# Side-chain replacements in a nanobody against a NifU N-terminal domain

The surface covered by this nanobody was made mostly of loops, bordered by helical residues and a short stretch of strand. It belonged to the NIF system FeS cluster assembly NifU N-terminal domain-containing protein, and the sequence shown may be a single domain of that target.

Target sequence: MYSPEVLDHFQAPRNVGEIADADAIGEVGNPISGNNIKLYLKIDDERITDARFRTFGCAASIAASSKLTEIIIGQTLEDAQQIQNDTVAEALGGLPPTKMHCSAMAADGVHTAVENYRKRQGLS

Starting nanobody: QLQLVESGGGLVQAGGSMRLSCAASGTIAGYGVGWHRQAPGKQRELVAKIMIIMTAYDDSVKGRFTISRDNTKNTVYLQMNSLKVEDTAVYYCAAHDLIEDDLEYWGQGTQVTVSS

Residues are numbered sequentially along each chain, not by an antibody convention. At the start, the binder's second complementarity-determining region (CDR2) lay around target Phe56 and reached target Pro13, Val16 and Arg54. Its CDR3 met target Tyr2, Phe10, Cys58, Ala59 and Lys99.

Every structure was modeled, and each binding outcome is a prediction from the modeled interface, not a measurement. Each trial was made on, and compared with, the best design up to that point, called the reference.

## 1. L98F

The CDR3 replacement L98F was predicted to bind far worse. Binder Leu98 had rested against target Phe10 while its backbone formed a hydrogen bond with that of target Ala59. With phenylalanine, the complex could not be modeled reliably. A rigid ring may have been too bulky where the two backbones approached so closely.

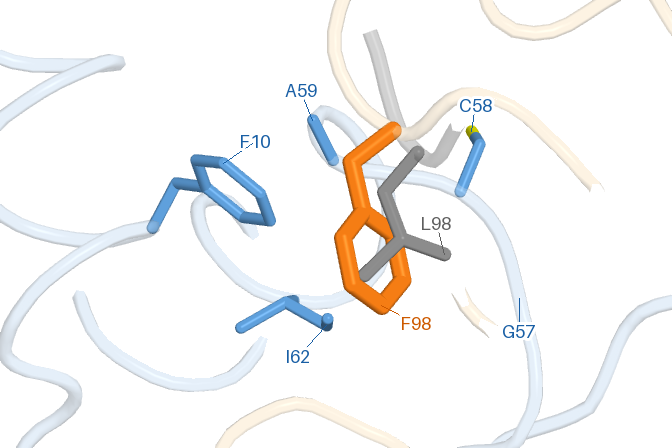
L98F, with the old side chain in gray, the new one in orange, and target residues including Phe10 and Ala59 in blue. Dashes in these pictures mark polar contacts in a single prediction; some don't hold up in repeat predictions, and the text doesn't count them.

## 2. I52W

Predicted affinity increased with I52W in CDR2, and this variant became the reference. Binder Ile52 had lain against target Pro13, whereas tryptophan only grazed target Phe10 and Ile62. A broad aromatic ring could suit those nonpolar neighbors, but such light contacts did not clearly explain the gain.

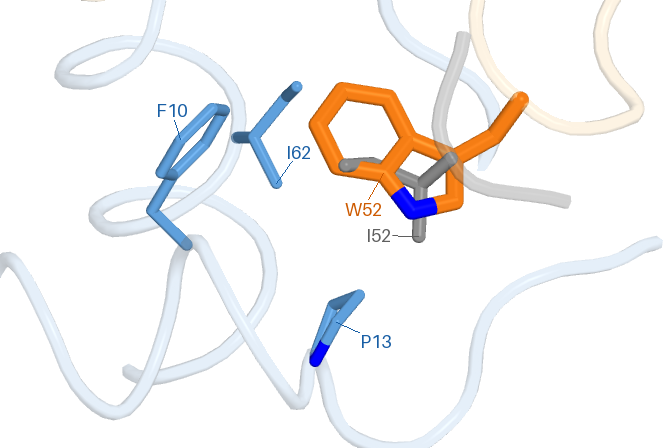
I52W with target Phe10, Pro13 and Ile62.

## 3. M51D

M51D, also in CDR2, was computed to be unfavorable. In the reference, binder Met51 contacted target Thr55, Phe56, Gly57 and Ile62. Aspartate stayed against Phe56 and made a hydrogen bond to the Gly57 backbone. That bond probably did not repay the cost of stripping water from a charged group in a largely nonpolar site.

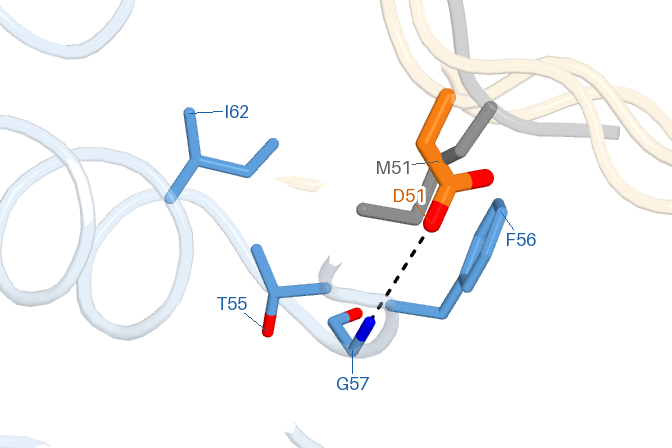
M51D with target Thr55, Phe56, Gly57 and Ile62.

## 4. I99L

The CDR3 replacement I99L left predicted affinity about the same and was not retained. Like isoleucine, leucine lay against target Tyr2 and Phe10, and it also reached target Ala59. This aromatic patch appeared to accept either branching pattern in a nonpolar side chain of this size.

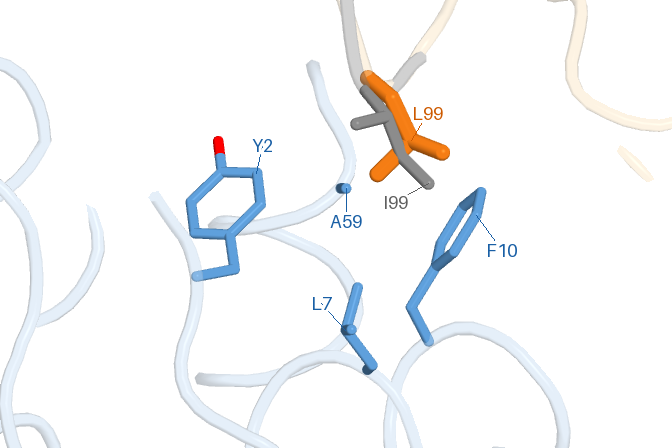
I99L with target Tyr2, Leu7, Phe10 and Ala59.

## 5. M51F, T55I and I99N

Together, M51F and T55I in CDR2 and I99N in CDR3 were expected to reduce affinity greatly. Binder Met51 had occupied the site beside target Phe56 and Ile62, binder Thr55 had skimmed target Arg54 and Phe56, and binder Ile99 had covered target Tyr2 and Phe10. The variant yielded no dependable binding arrangement. Crowding at position 51 and lost nonpolar contact at position 99 were both plausible, but the effects could not be separated.

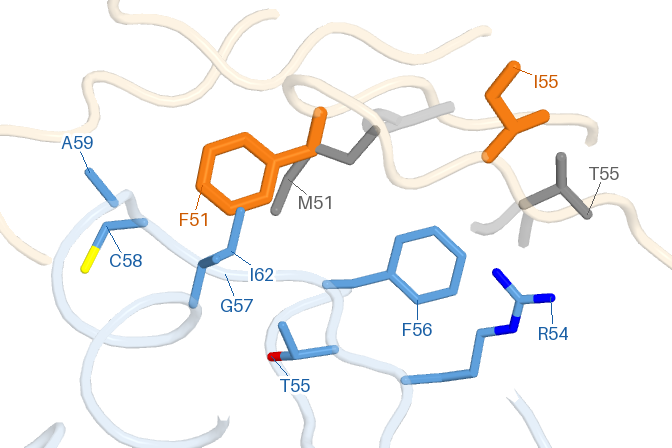
M51F and T55I with target residues including Arg54, Phe56 and Ile62.

## 6. T55V, Y57L and H96P

A variant carrying T55V and Y57L in CDR2 and H96P in CDR3 was predicted to bind worse. Binder position 55 kept its faint contact with target Arg54 and Phe56, as did binder position 57 with target Ile32. Binder His96 had brushed target Gly57, while proline made no lasting contact. These small differences explained little. Proline might have altered the shape of CDR3, although no trial tested it alone.

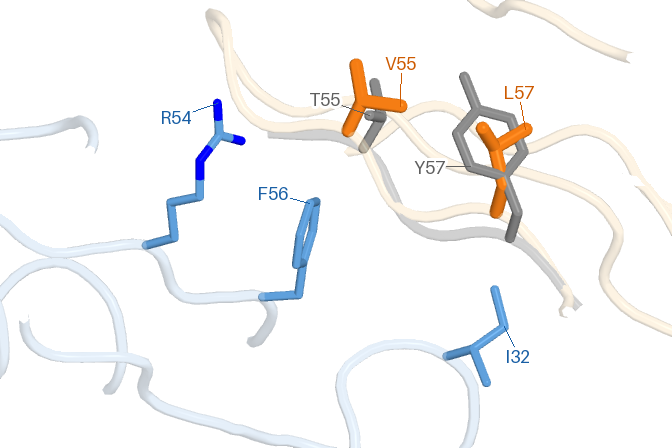
T55V and Y57L with target Ile32, Arg54 and Phe56.

## 7. K49I

K49I in CDR2 was expected to hurt binding. In the reference, binder Lys49 lay along target Pro31 and Phe56 and donated a hydrogen bond to the Pro31 backbone. Isoleucine kept only the Phe56 contact. The position seemed to benefit from lysine's combination of a long hydrocarbon stem and a polar tip.

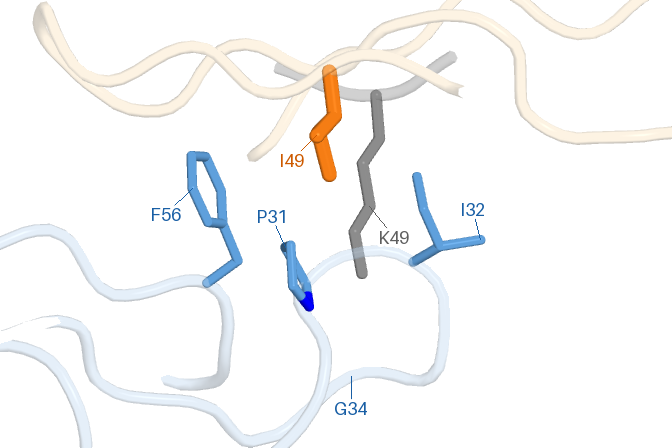
K49I with target Pro31, Ile32, Gly34 and Phe56.

## 8. M54Q

Predicted affinity decreased with the CDR2 replacement M54Q. Binder Met54 had fitted among target Val16, Arg54, Thr55 and Phe56. Glutamine remained against Arg54 and Phe56 and formed a hydrogen bond to the backbone of target Thr55, but lost Val16. Because the two side chains are similar in length, the result suggested that methionine's nonpolar character mattered more than the added bond.

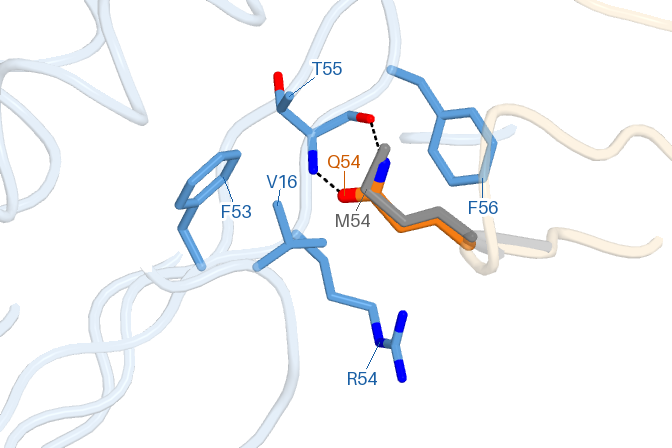
M54Q with target residues including Val16, Arg54, Thr55 and Phe56.

## 9. G30N

In CDR1, G30N was computed to be roughly neutral, so the reference kept glycine. Binder Gly30 had made only glancing contact with target Phe10, and asparagine settled against that ring. The added contact may have been offset by the loss of glycine's backbone freedom.

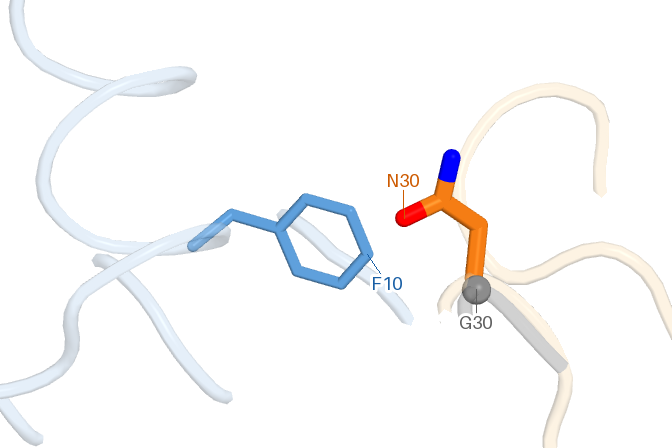
G30N with target Phe10.

## 10. M54E, T55W and D101F

The combination of M54E and T55W in CDR2 with D101F in CDR3 was computed to be highly unfavorable. It put a charge where binder Met54 had met target Val16 and Phe56, and a large ring where binder Thr55 had lightly met target Arg54. It also removed the salt bridge between binder Asp101 and target Lys99. Any of these could have contributed, and the variant's placement was too uncertain to show new contacts.

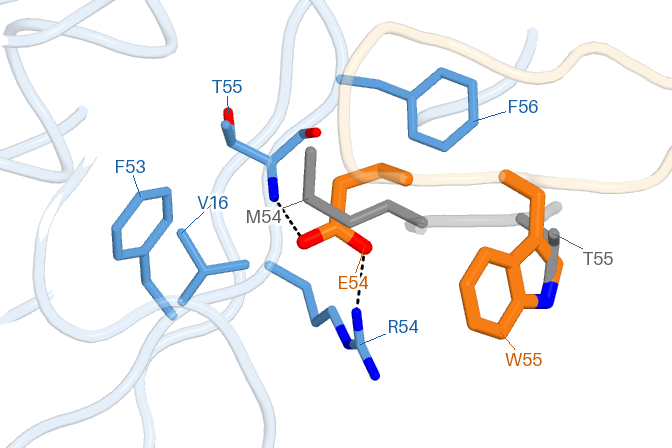
M54E and T55W with target residues including Val16, Arg54 and Phe56.

## 11. I53V

With I53V in CDR2, the nanobody was predicted to bind about as well as before, and the reference was unchanged. Binder Ile53 had leaned on target Val16, whereas valine, one carbon smaller, held no persistent contact. That interaction apparently contributed little.

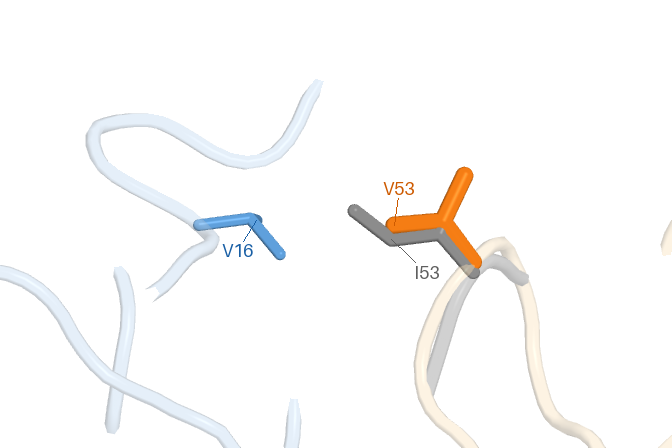
I53V with target Val16.

## 12. M51V

The CDR2 replacement M51V was expected to enhance affinity, and it joined I52W in the reference. Methionine had touched target Thr55, Phe56, Gly57 and Ile62, while valine kept only Phe56. Next door, binder Trp52 gained a hydrogen bond to the backbone of target Phe10. A compact nonpolar residue may have let the loop settle more favorably without the burden of aspartate's charge.

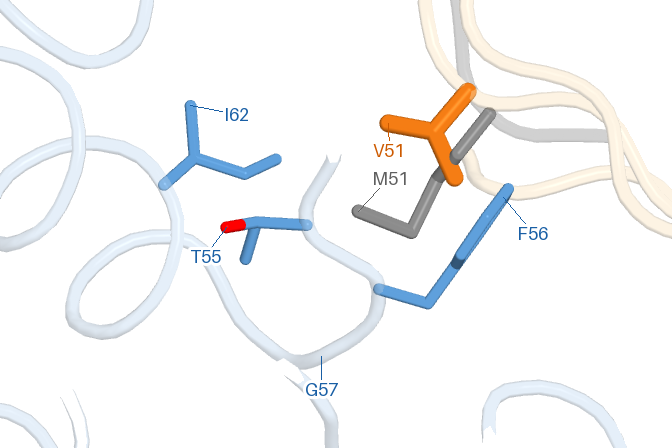
M51V with target Thr55, Phe56, Gly57 and Ile62.

## 13. T55M

Predicted affinity decreased when T55M was introduced into CDR2. In the new reference, the backbone of binder Thr55 formed a hydrogen bond with target Arg54. Methionine made only marginal contact with target Arg54 and Phe56, and binder Trp52 lost its packing against target Phe10. Since the original bond came from the main chain, the longer side chain probably acted by shifting the loop.

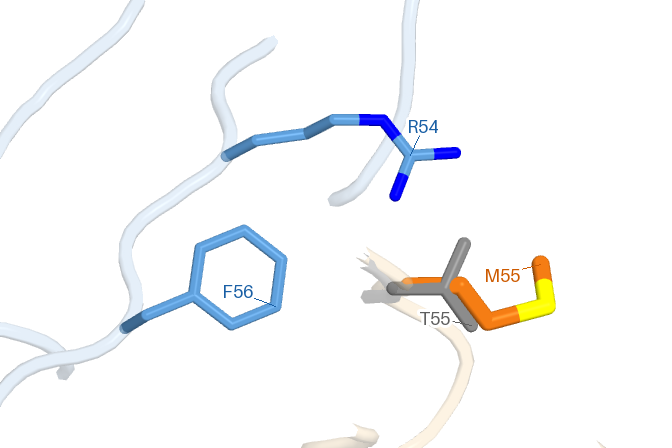
T55M with target Arg54 and Phe56.

## 14. G30N

Repeated on the reference containing Val51 and Trp52, G30N was predicted to bind far worse. Asparagine again turned a glancing contact with target Phe10 into a close one. This time, binder Trp52 lost both its hydrogen bond and its packing with Phe10 and came to lie against target Pro13. Binder Asn30 and Trp52 appeared to compete for the same target residue, which would explain why a replacement that was neutral in trial 9 became costly once Trp52 had more to lose.

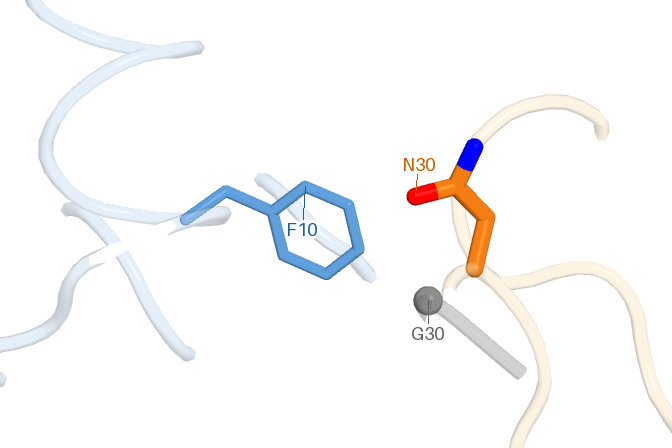
G30N beside target Phe10.

## 15. G30N, W52I and I53V

Combining G30N in CDR1 with W52I and I53V in CDR2 was computed to be favorable, and all three entered the reference. Binder Trp52 had contacted target Phe10 and Gln11 and bonded to the Phe10 backbone. The restored isoleucine lay against target Phe10 and Pro13, while binder Asn30 also closed onto Phe10. Binder Val53 only grazed target Val16, and binder Leu46 lost contact with target Ile32.

G30N alone had been strongly unfavorable on this same reference, so the two CDR2 replacements together reversed the prediction. Isoleucine may have shared Phe10 with asparagine more easily than tryptophan could, but no single replacement could be credited.

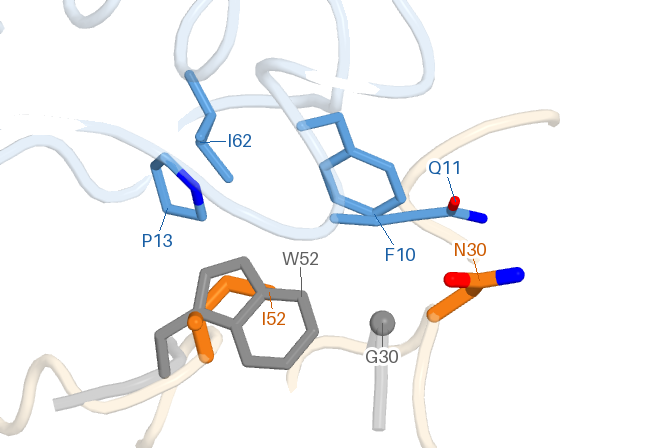
W52I and G30N with target Phe10, Gln11, Pro13 and Ile62.

## 16. D101Y

D101Y in CDR3 was expected to reduce affinity. The salt bridge from binder Asp101 to target Lys99 gave way to a faint contact between tyrosine and that lysine. A neutral aromatic ring was apparently a poor substitute for the complementary charge.

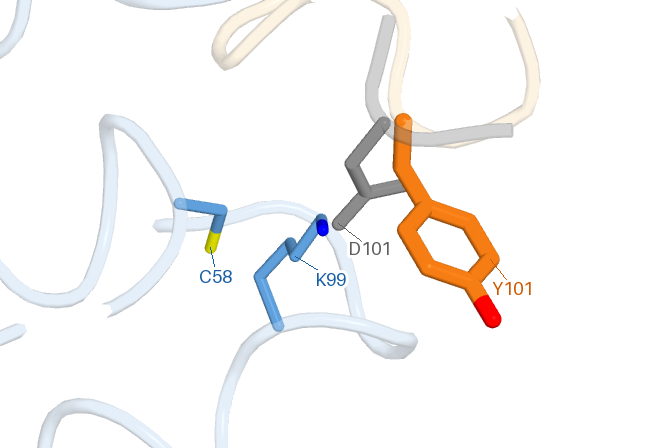
D101Y with target Cys58 and Lys99.

## 17. N30Y

The CDR1 variant N30Y was predicted to bind worse. Tyrosine kept asparagine's contact with target Phe10 and added target Gln11, but binder Leu98 lost its contact with target Cys58. The larger ring may have gained local contact at the expense of how CDR3 was seated.

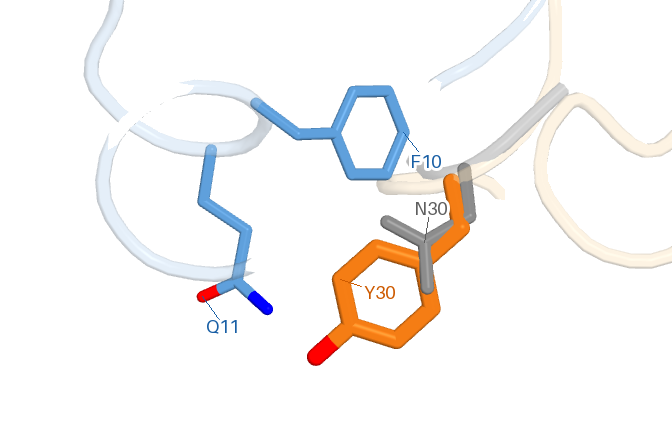
N30Y with target Phe10 and Gln11.

## The resulting design and the target's preferences

The best design overall came from trial 15. It differed from the start by G30N, M51V and I53V, with position 52 back at isoleucine. It was predicted to bind far better than the starting nanobody, although confidence in its modeled interface was only moderate.

Final nanobody: QLQLVESGGGLVQAGGSMRLSCAASGTIANYGVGWHRQAPGKQRELVAKIVIVMTAYDDSVKGRFTISRDNTKNTVYLQMNSLKVEDTAVYYCAAHDLIEDDLEYWGQGTQVTVSS

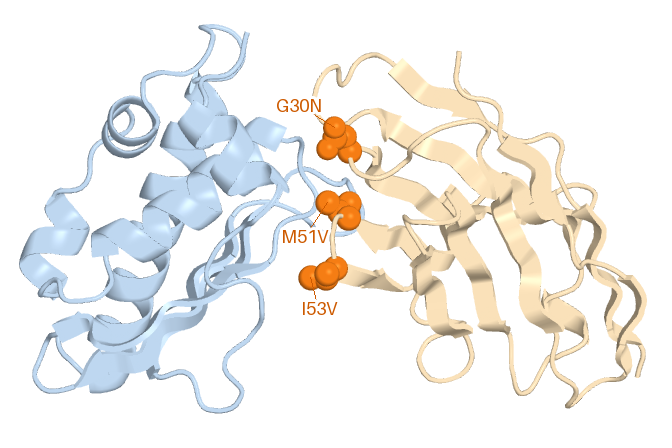
The final complex, with the target in pale blue, the binder in pale orange, and side chains that differ from the start as orange spheres.

The predictions favored a binder organized around the target's Phe56 and Phe10. Phe56 was covered by binder Lys49, Val51, Met54 and Ala56. Here the preferred side chains were long and polar-tipped at position 49, compact and nonpolar at 51, and flexible and nonpolar at 54. Threonine suited binder position 55, whose backbone bonded to target Arg54, while position 53 accepted isoleucine or valine.

Around target Phe10, the predictions favored leucine at binder position 98, with its backbone bond to target Ala59, and isoleucine or leucine at 99. Binder Asn30 was favored in the company of Ile52 and Val53. At binder position 101, a negative charge was preferred opposite target Lys99.

The models argued against aromatic rings at binder positions 30, 98 and 101, a charge at 51, a polar replacement at 54, a short nonpolar residue at 49, and methionine at 55. They also disfavored pairing Asn30 with Trp52 when Val51 was present, so the residues sharing target Phe10 were best judged as a group.